# Designing a minibinder for a Paracoccus copper(I)-binding protein

The target is the copper(I)-binding protein from Paracoccus.

Target sequence: MKSFIPALAIALMPLAAAAEGTVSVHDGYARGANPKSGAAFMVIENAGTTACTLMGATSDAADKAELHTSRDERGVMKMVATGPIEIGPGSSHELARGGDHVMLMGLKAPLKDGETVPLVLDFGDCGLIHIALPVDNQRKPGAAGADDGDHAGHGTMTH

Starting binder: DDADEGYPPAERMDILFYLAKEGRDQAERRGDREYVRRMERLERRVARLQDAHDRRGYLSDDELRELRRIAREYGRVNREFRRKYGL

Backbone model:
Amino acid sequence: MKSFIPALAIALMPLAAAAEGTVSVHDGYARGANPKSGAAFMVIENAGTTACTLMGATSDAADKAELHTSRDERGVMKMVATGPIEIGPGSSHELARGGDHVMLMGLKAPLKDGETVPLVLDFGDCGLIHIALPVDNQRKPGAAGADDGDHAGHGTMTH
Amino acid sequence: DDADEGYPPAERMDILFYLAKEGRDQAERRGDREYVRRMERLERRVARLQDAHDRRGYLSDDELRELRRIAREYGRVNREFRRKYGL
Repeated sequence: MKSFIPALAIALMPLAAAAEGTVSVHDGYARGANPKSGAAFMVIENAGTTACTLMGATSDAADKAELHTSRDERGVMKMVATGPIEIGPGSSHELARGGDHVMLMGLKAPLKDGETVPLVLDFGDCGLIHIALPVDNQRKPGAAGADDGDHAGHGTMTH
Repeated sequence: DDADEGYPPAERMDILFYLAKEGRDQAERRGDREYVRRMERLERRVARLQDAHDRRGYLSDDELRELRRIAREYGRVNREFRRKYGL
């Protein structure tokens, strides 16, 4: 008597990247600066063969979302509008603290940890991306900015 | 601040509050209680103007002058802090 073992080859169906379009976003989060300000950060990937340009953003959580960058002007950190951001073919671009970001102005409610922020990113001819960003007010700046205490405070204080 | 030209007062307040909060967070990570207190004061001053704007839909001339004073003080405090820590 033979046991029937259904060897169902689970369709390891590699989802072709085509199901997601050419531009994708990952590692996104938002933080708030009560009572009205916030920012959104993320990694944008362009898997396509042509450049895609981030033209702008909108959010139902805010009166205005605008592409900004942080800039050092005469020793003062300022934020300025950057205009459209191009992401080259096969490239990625980070929106990060201390760099390019989406500034959220006129927040309708404070951004609280555990909530999400809806965001629509307009990539022009590459399409729109709708995302919901987790709020993480405790997120430290990226690794390049995270070592402000341990490396500088102990190893170099001889003066 | 060049970034503030062309922005209506509400947006200038939102940008300035965010900058003050970033400055406070940097000072907190360094345990610098004096700069934490100075940035917190700027945050509170901006928040009072934001509340006034929410109630009336505009800032008075005196409140616009206060907004400019806050922006100048942020610049001084932020420059001083960044120089102190080599930023």

Every structure and every effect on binding described here comes from computation, not from experiment.

## 1. D14→N

What does D14→N, in the binder's first helix, do to the starting design?

Predicted binding is greatly reduced. D14 lies against target K36, S37 and M105, and hydrogen-bonds to S37 and the G106 backbone. The variant cannot be placed reliably, so its contacts are unknown. Asparagine is about the size of aspartate, which suggests that the negative charge or the second hydrogen-bond acceptor matters. The starting design remains the current lead.

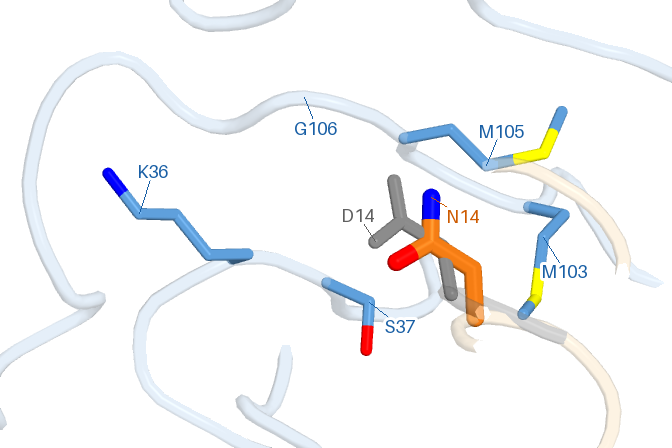
D14→N beside target K36, S37, M105 and G106, with the old side chain gray, the new one orange and target residues blue. Here and below, any dashes link polar atoms that lie close in one sampled model; the text counts only contacts that most of the models share.

## 2. D1→A, E11→H, R82→A

How does a variant with D1→A, E11→H and R82→A fare?

By the model, it is less likely to bind, and it is set aside. Binder D1 only grazes target K78, but E11 forms a salt bridge with target K64, and R82 another with target D72. Removing both charges could explain the decline, though the variant's placement is uncertain and no mutation is tested alone.

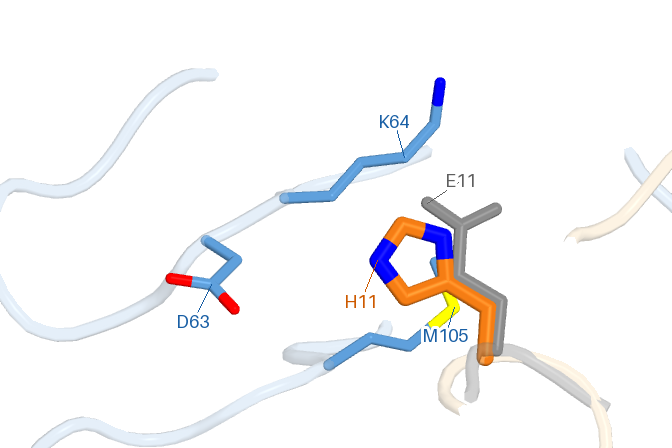
E11→H with target D63, K64 and M105.

## 3. D4→R

What follows from D4→R, a charge reversal in the binder's opening loop?

Predicted binding is greatly improved, and this variant becomes the current lead. Neither side chain makes a lasting contact with the target, so the contacts do not explain the gain. Longer-range electrostatics or a change in the loop's shape may contribute.

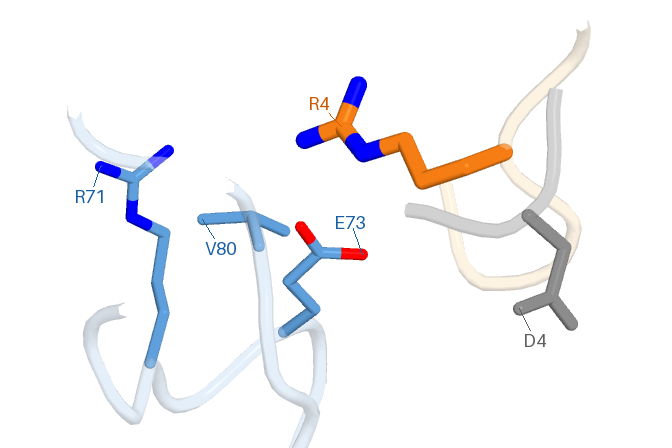
D4→R with target R71, E73 and V80.

## 4. F17→I, D54→Y, R82→N

With R4 carried forward, what is the effect of F17→I, D54→Y and R82→N?

The model makes this variant far less likely to bind, and it is dropped. In the current lead, F17 rests on target A33 and N34, while D54 and R82 pair with target K36 and D72, respectively. No dependable complex emerges. The mutations remove an aromatic ring and two charged partners, any of which might matter.

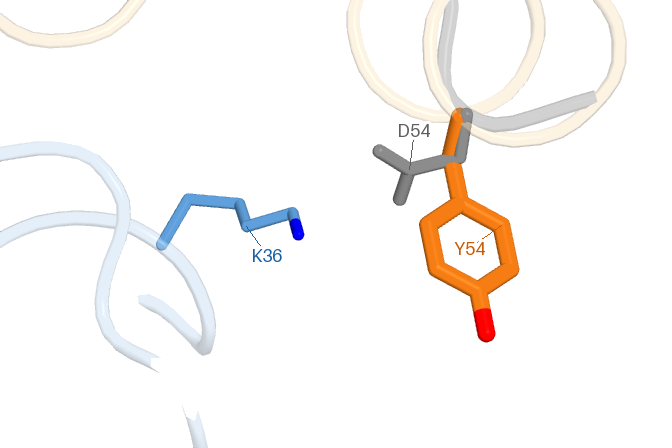
D54→Y near target K36, with the variant laid onto the earlier design's pose.

## 5. I15→L, R29→D, G75→P

Do I15→L, R29→D and G75→P help or hinder the binder?

Together they sharply reduce predicted binding, and none is kept. Binder I15 nestles against target H68, M79 and M105, R29 sits near the like-charged target R97, and binder G75 brushes target V76. The new contacts are unresolved. Proline could disrupt the third helix, or leucine could fit poorly, outweighing any relief of repulsion.

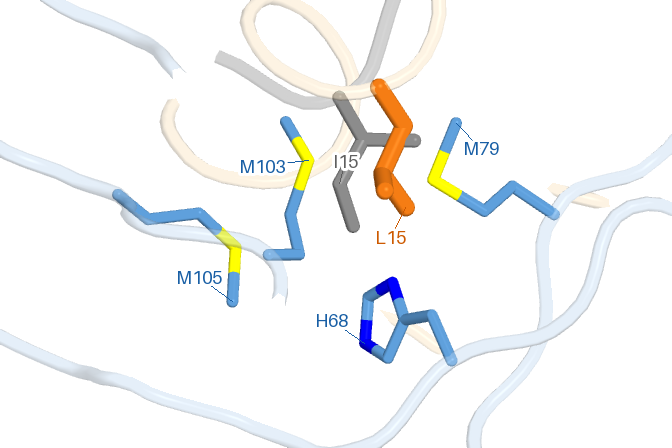
I15→L among target H68, M79, M103 and M105.

## 6. L19→A, K21→L

How does the pair L19→A and K21→L compare with the current lead?

Predicted binding is reduced, so the current lead stands. L21 lies against target R31 and A33 without lysine's repulsion from R31. A19 still touches target M79 but no longer reaches K78. Meanwhile, binder Y74, N78 and R79 lose their hydrogen bonds to the target backbone, which may cost more than removing the repulsion gains.

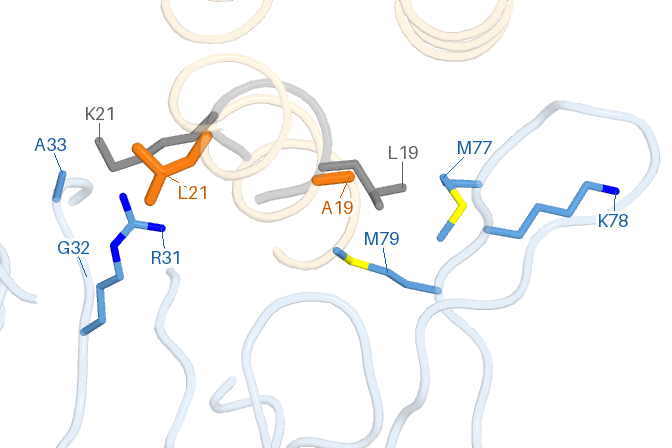
K21→L and L19→A with target R31, A33, K78 and M79.

## 7. D14→N, F17→Y

What happens when D14→N is combined with F17→Y?

The variant is much less likely to bind, by the model, and is discarded. Its position on the target is uncertain. Since D14→N alone is damaging in variant 1, disturbed bonding around target S37 and G106 is a plausible cause. Whether target A33 and N34 would accept tyrosine in place of phenylalanine remains open.

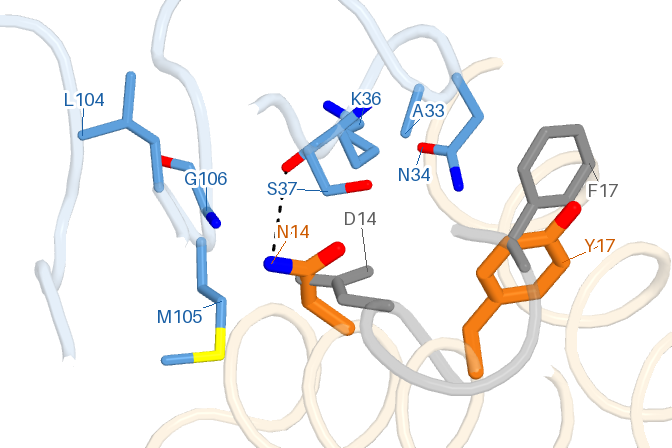
D14→N and F17→Y with target A33, N34, S37 and G106.

## 8. I15→A, Y18→Q

Where do I15→A and Y18→Q leave the design?

Predicted binding is strongly reduced, and the current lead stays. Binder Y18 spreads across target A33, G38, A39, M79 and M103, beside the patch that I15 covers. The model settles on no clear arrangement, but a small alanine and a polar glutamine would probably cover this methionine-rich surface poorly.

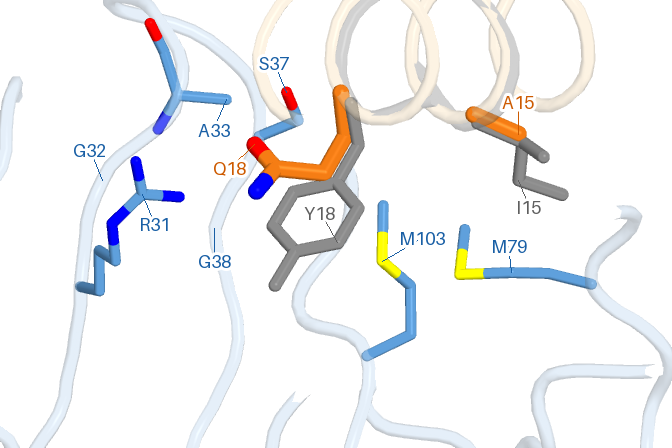
Y18→Q and I15→A, overlaid on the earlier design's pose, with target A33, G38, M79 and M103.

## 9. Y18→G, R30→L

What is the result of Y18→G with R30→L?

It is a large reduction in predicted binding, and neither mutation is retained. The variant has no trustworthy placement. Binder R30 has no regular target partner, so suspicion falls on Y18→G, although it is not isolated. Glycine removes the ring lying on target M79 and M103 and also tends to destabilize helices.

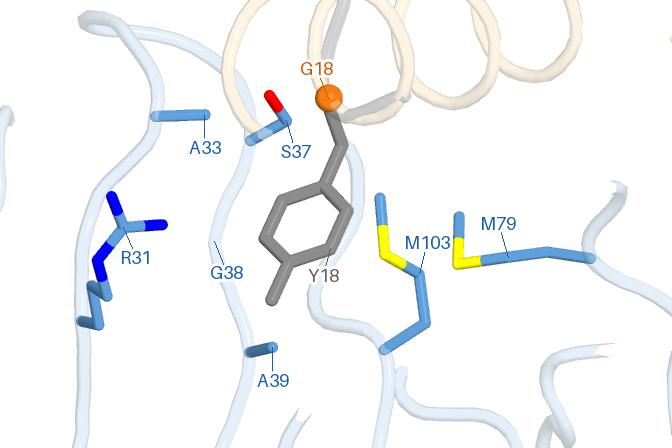
Y18→G, overlaid on the earlier design's pose, with target A33, G38, A39, M79 and M103.

## 10. L19→E, R79→V, R82→A

How does the binder respond to L19→E, R79→V and R82→A?

By the model, it is more likely to bind, and all three mutations enter the current lead. E19 stays against target M79 and adds a hydrogen bond to its backbone, which leucine's side chain cannot make. Binder E22 now touches M79 too.

These gains may offset the losses: V79 gives up a hydrogen bond to the target R74 backbone, and A82 gives up bonds to target D72 and G75. R82 thus appears dispensable here, hinting that other mutations drive the declines in variants 2 and 4.

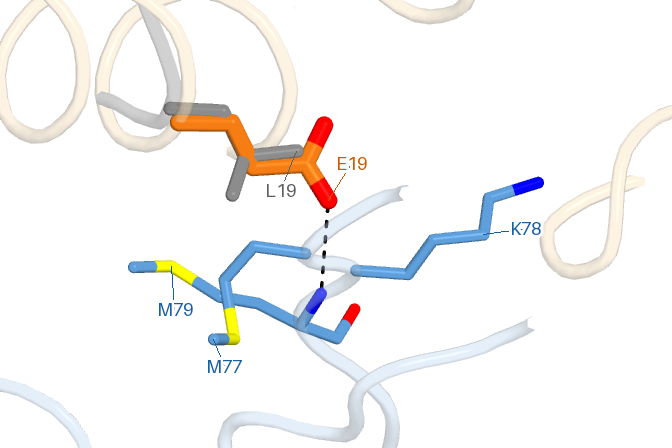
L19→E beside target M77, K78 and M79.

## 11. D14→Q, E22→L, N78→M

What do D14→Q, E22→L and N78→M do on this background?

They greatly reduce predicted binding and are not adopted. Each alters a polar link: D14 to the target G106 backbone, E22 to target R31 and R97, and N78 to the target M77 backbone. The new interface cannot be read with confidence, but leucine cannot form salt bridges, and losing the aspartate is again a likely contributor.

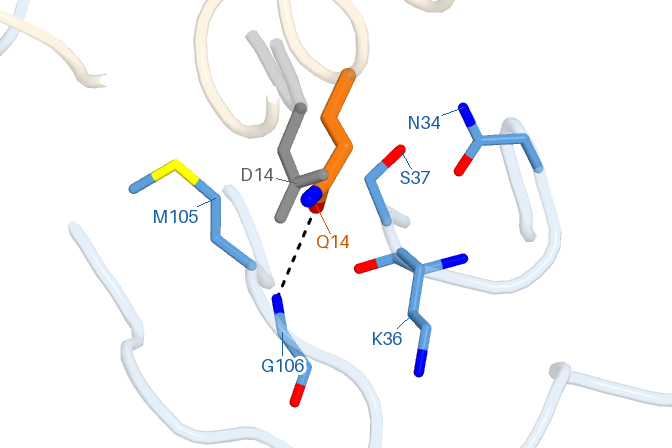
D14→Q with target K36, S37, M105 and G106.

## 12. E22→Y, D54→E, G75→S

How does a binder carrying E22→Y, D54→E and G75→S rank?

It is far less likely to bind than the current lead, by the model, and is set aside. No reliable structure shows why. Tyrosine removes the charge facing target R31 and R97, while the longer glutamate may meet target K36 differently. Serine adds a little bulk near target V76. Their separate effects are unknown.

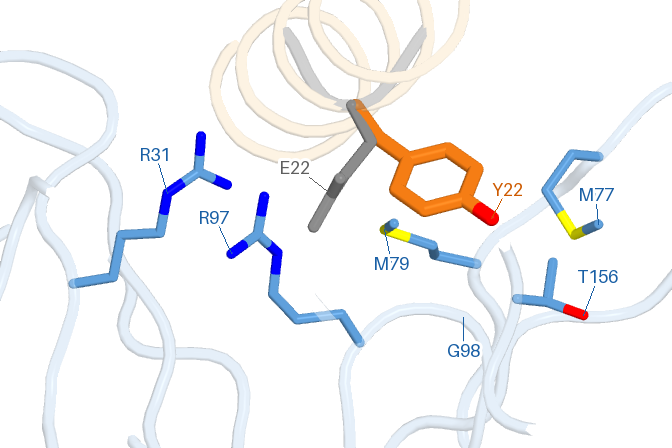
E22→Y, overlaid on the earlier design's pose, with target R31, M79 and R97.

## 13. R4→F

What does the single mutation R4→F do?

Predicted binding is greatly reduced, so arginine stays. In the current lead, R4 only skims target K78 and M79, and the variant's contacts are undetermined. So light a touch does not explain the effect. Arginine outperforms both aspartate and phenylalanine, suggesting that positive charge is useful in this loop.

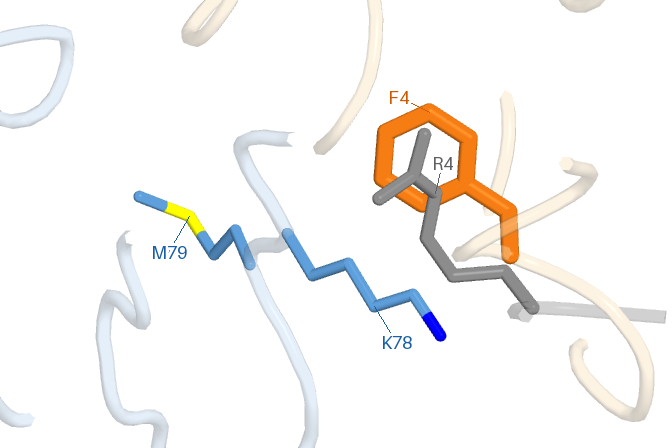
R4→F near target K78 and M79.

## 14. K21→F, V79→R

What comes of K21→F together with the reversion V79→R?

Predicted binding is improved, and the variant becomes the current lead. F21 keeps the contacts with target R31 and A33 while removing a positive charge beside R31. Aromatic rings generally pair well with arginine. Binder R79 regains its contact with target V76 and its hydrogen bond to the R74 backbone, although E22 loses its salt bridge to target R97.

Either mutation could supply the gain. Variant 6 also removes the K21 charge yet declines, so that change is no guarantee.

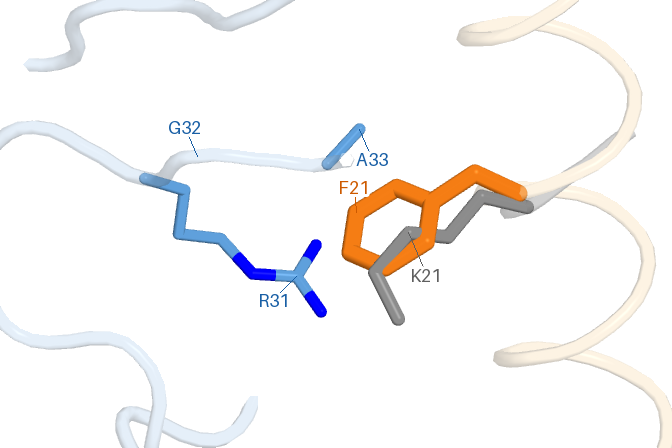
K21→F with target R31, G32 and A33.

## 15. D14→L, Q50→M

How do D14→L and Q50→M affect the current lead?

The model rates the variant much less likely to bind, and it is dropped. L14 still lies against target K36 and M105 and keeps its backbone hydrogen bond to S37, but the bond to target G106 disappears. M50 touches target K36 but loses glutamine's hydrogen bond to N34. Nonpolar contact seems a poor substitute for these bonds, consistent with the other replacements of D14.

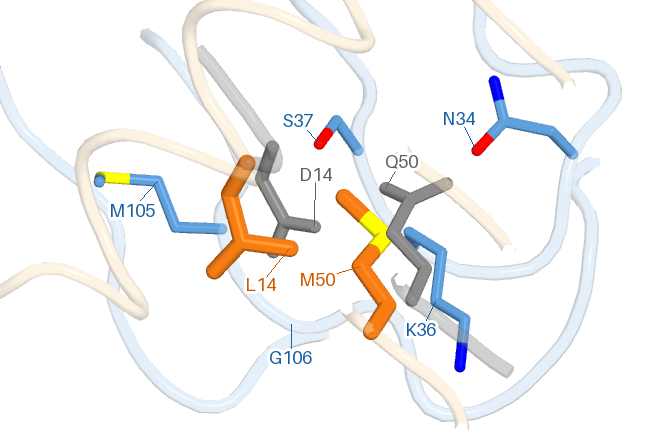
D14→L and Q50→M with target N34, K36, S37, M105 and G106.

## 16. Y18→M, G75→N, N78→S

What happens when the binder takes Y18→M, G75→N and N78→S?

Predicted binding is essentially unchanged, and the current lead is retained. M18 covers much the same surface as tyrosine, including target A33, G38, M79 and M103. N75 leans on target V76, and S78 preserves the hydrogen bond to the target M77 backbone. Nearby contacts show both gains and losses. Set beside the glutamine and glycine variants, this suggests that position 18 needs hydrophobic bulk more than a ring.

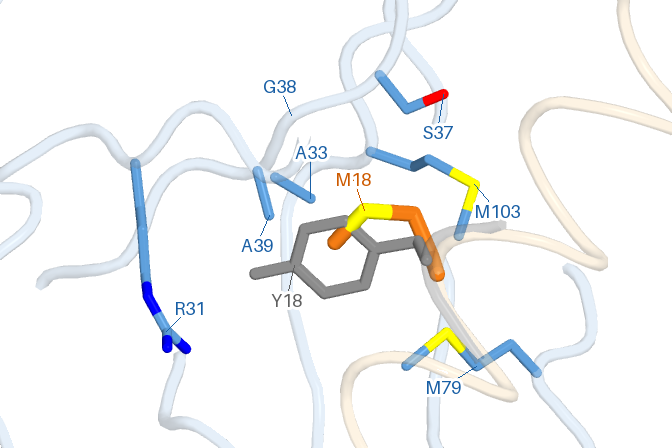
Y18→M with target A33, S37, G38, M79 and M103.

## The final design and what the target wants

Variant 14 is the best overall, with predicted binding greatly improved over the start. It carries D4→R, L19→E, K21→F and R82→A.

Final sequence: DDAREGYPPAERMDILFYEAFEGRDQAERRGDREYVRRMERLERRVARLQDAHDRRGYLSDDELRELRRIAREYGRVNREFARKYGL

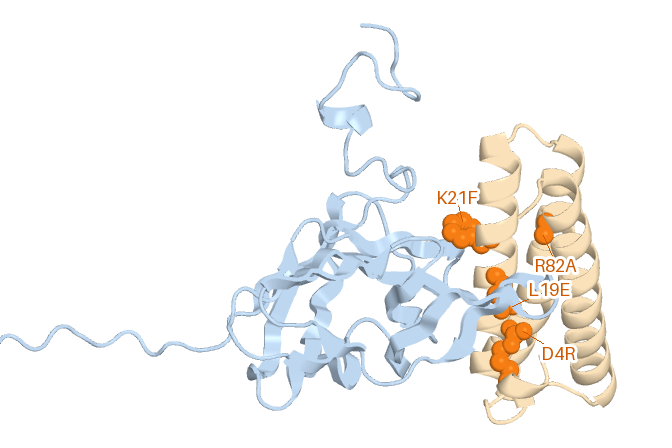
The final complex, with the target pale blue, the binder pale orange and the side chains that differ from the start as orange spheres.

The predictions favor a first helix with a hydrophobic center: I15 against target H68 and M105, F17 against target A33 and N34, and tyrosine or perhaps methionine at 18 over target M79 and M103. Beside these they favor aspartate at 14, bonded to the target G106 backbone. Single mutations support only D14 and the loop residue R4, so the other preferences rest on grouped mutations and modelled contacts.

Around that center, the model favors acids facing the target's basic residues: E11 for K64, E22 and D25 for the R31 and R97 patch, and D54 for K36. Phenylalanine at 21 appears to suit target R31. Binder E19, Y74, N78 and R79 supply hydrogen bonds to the target backbone from R74 to M79, and Q50 supplies one to target N34.

The predictions argue against replacing D14 or R4, stripping hydrophobic bulk from positions 15 and 18, removing the charge at 22, or putting proline into the third helix.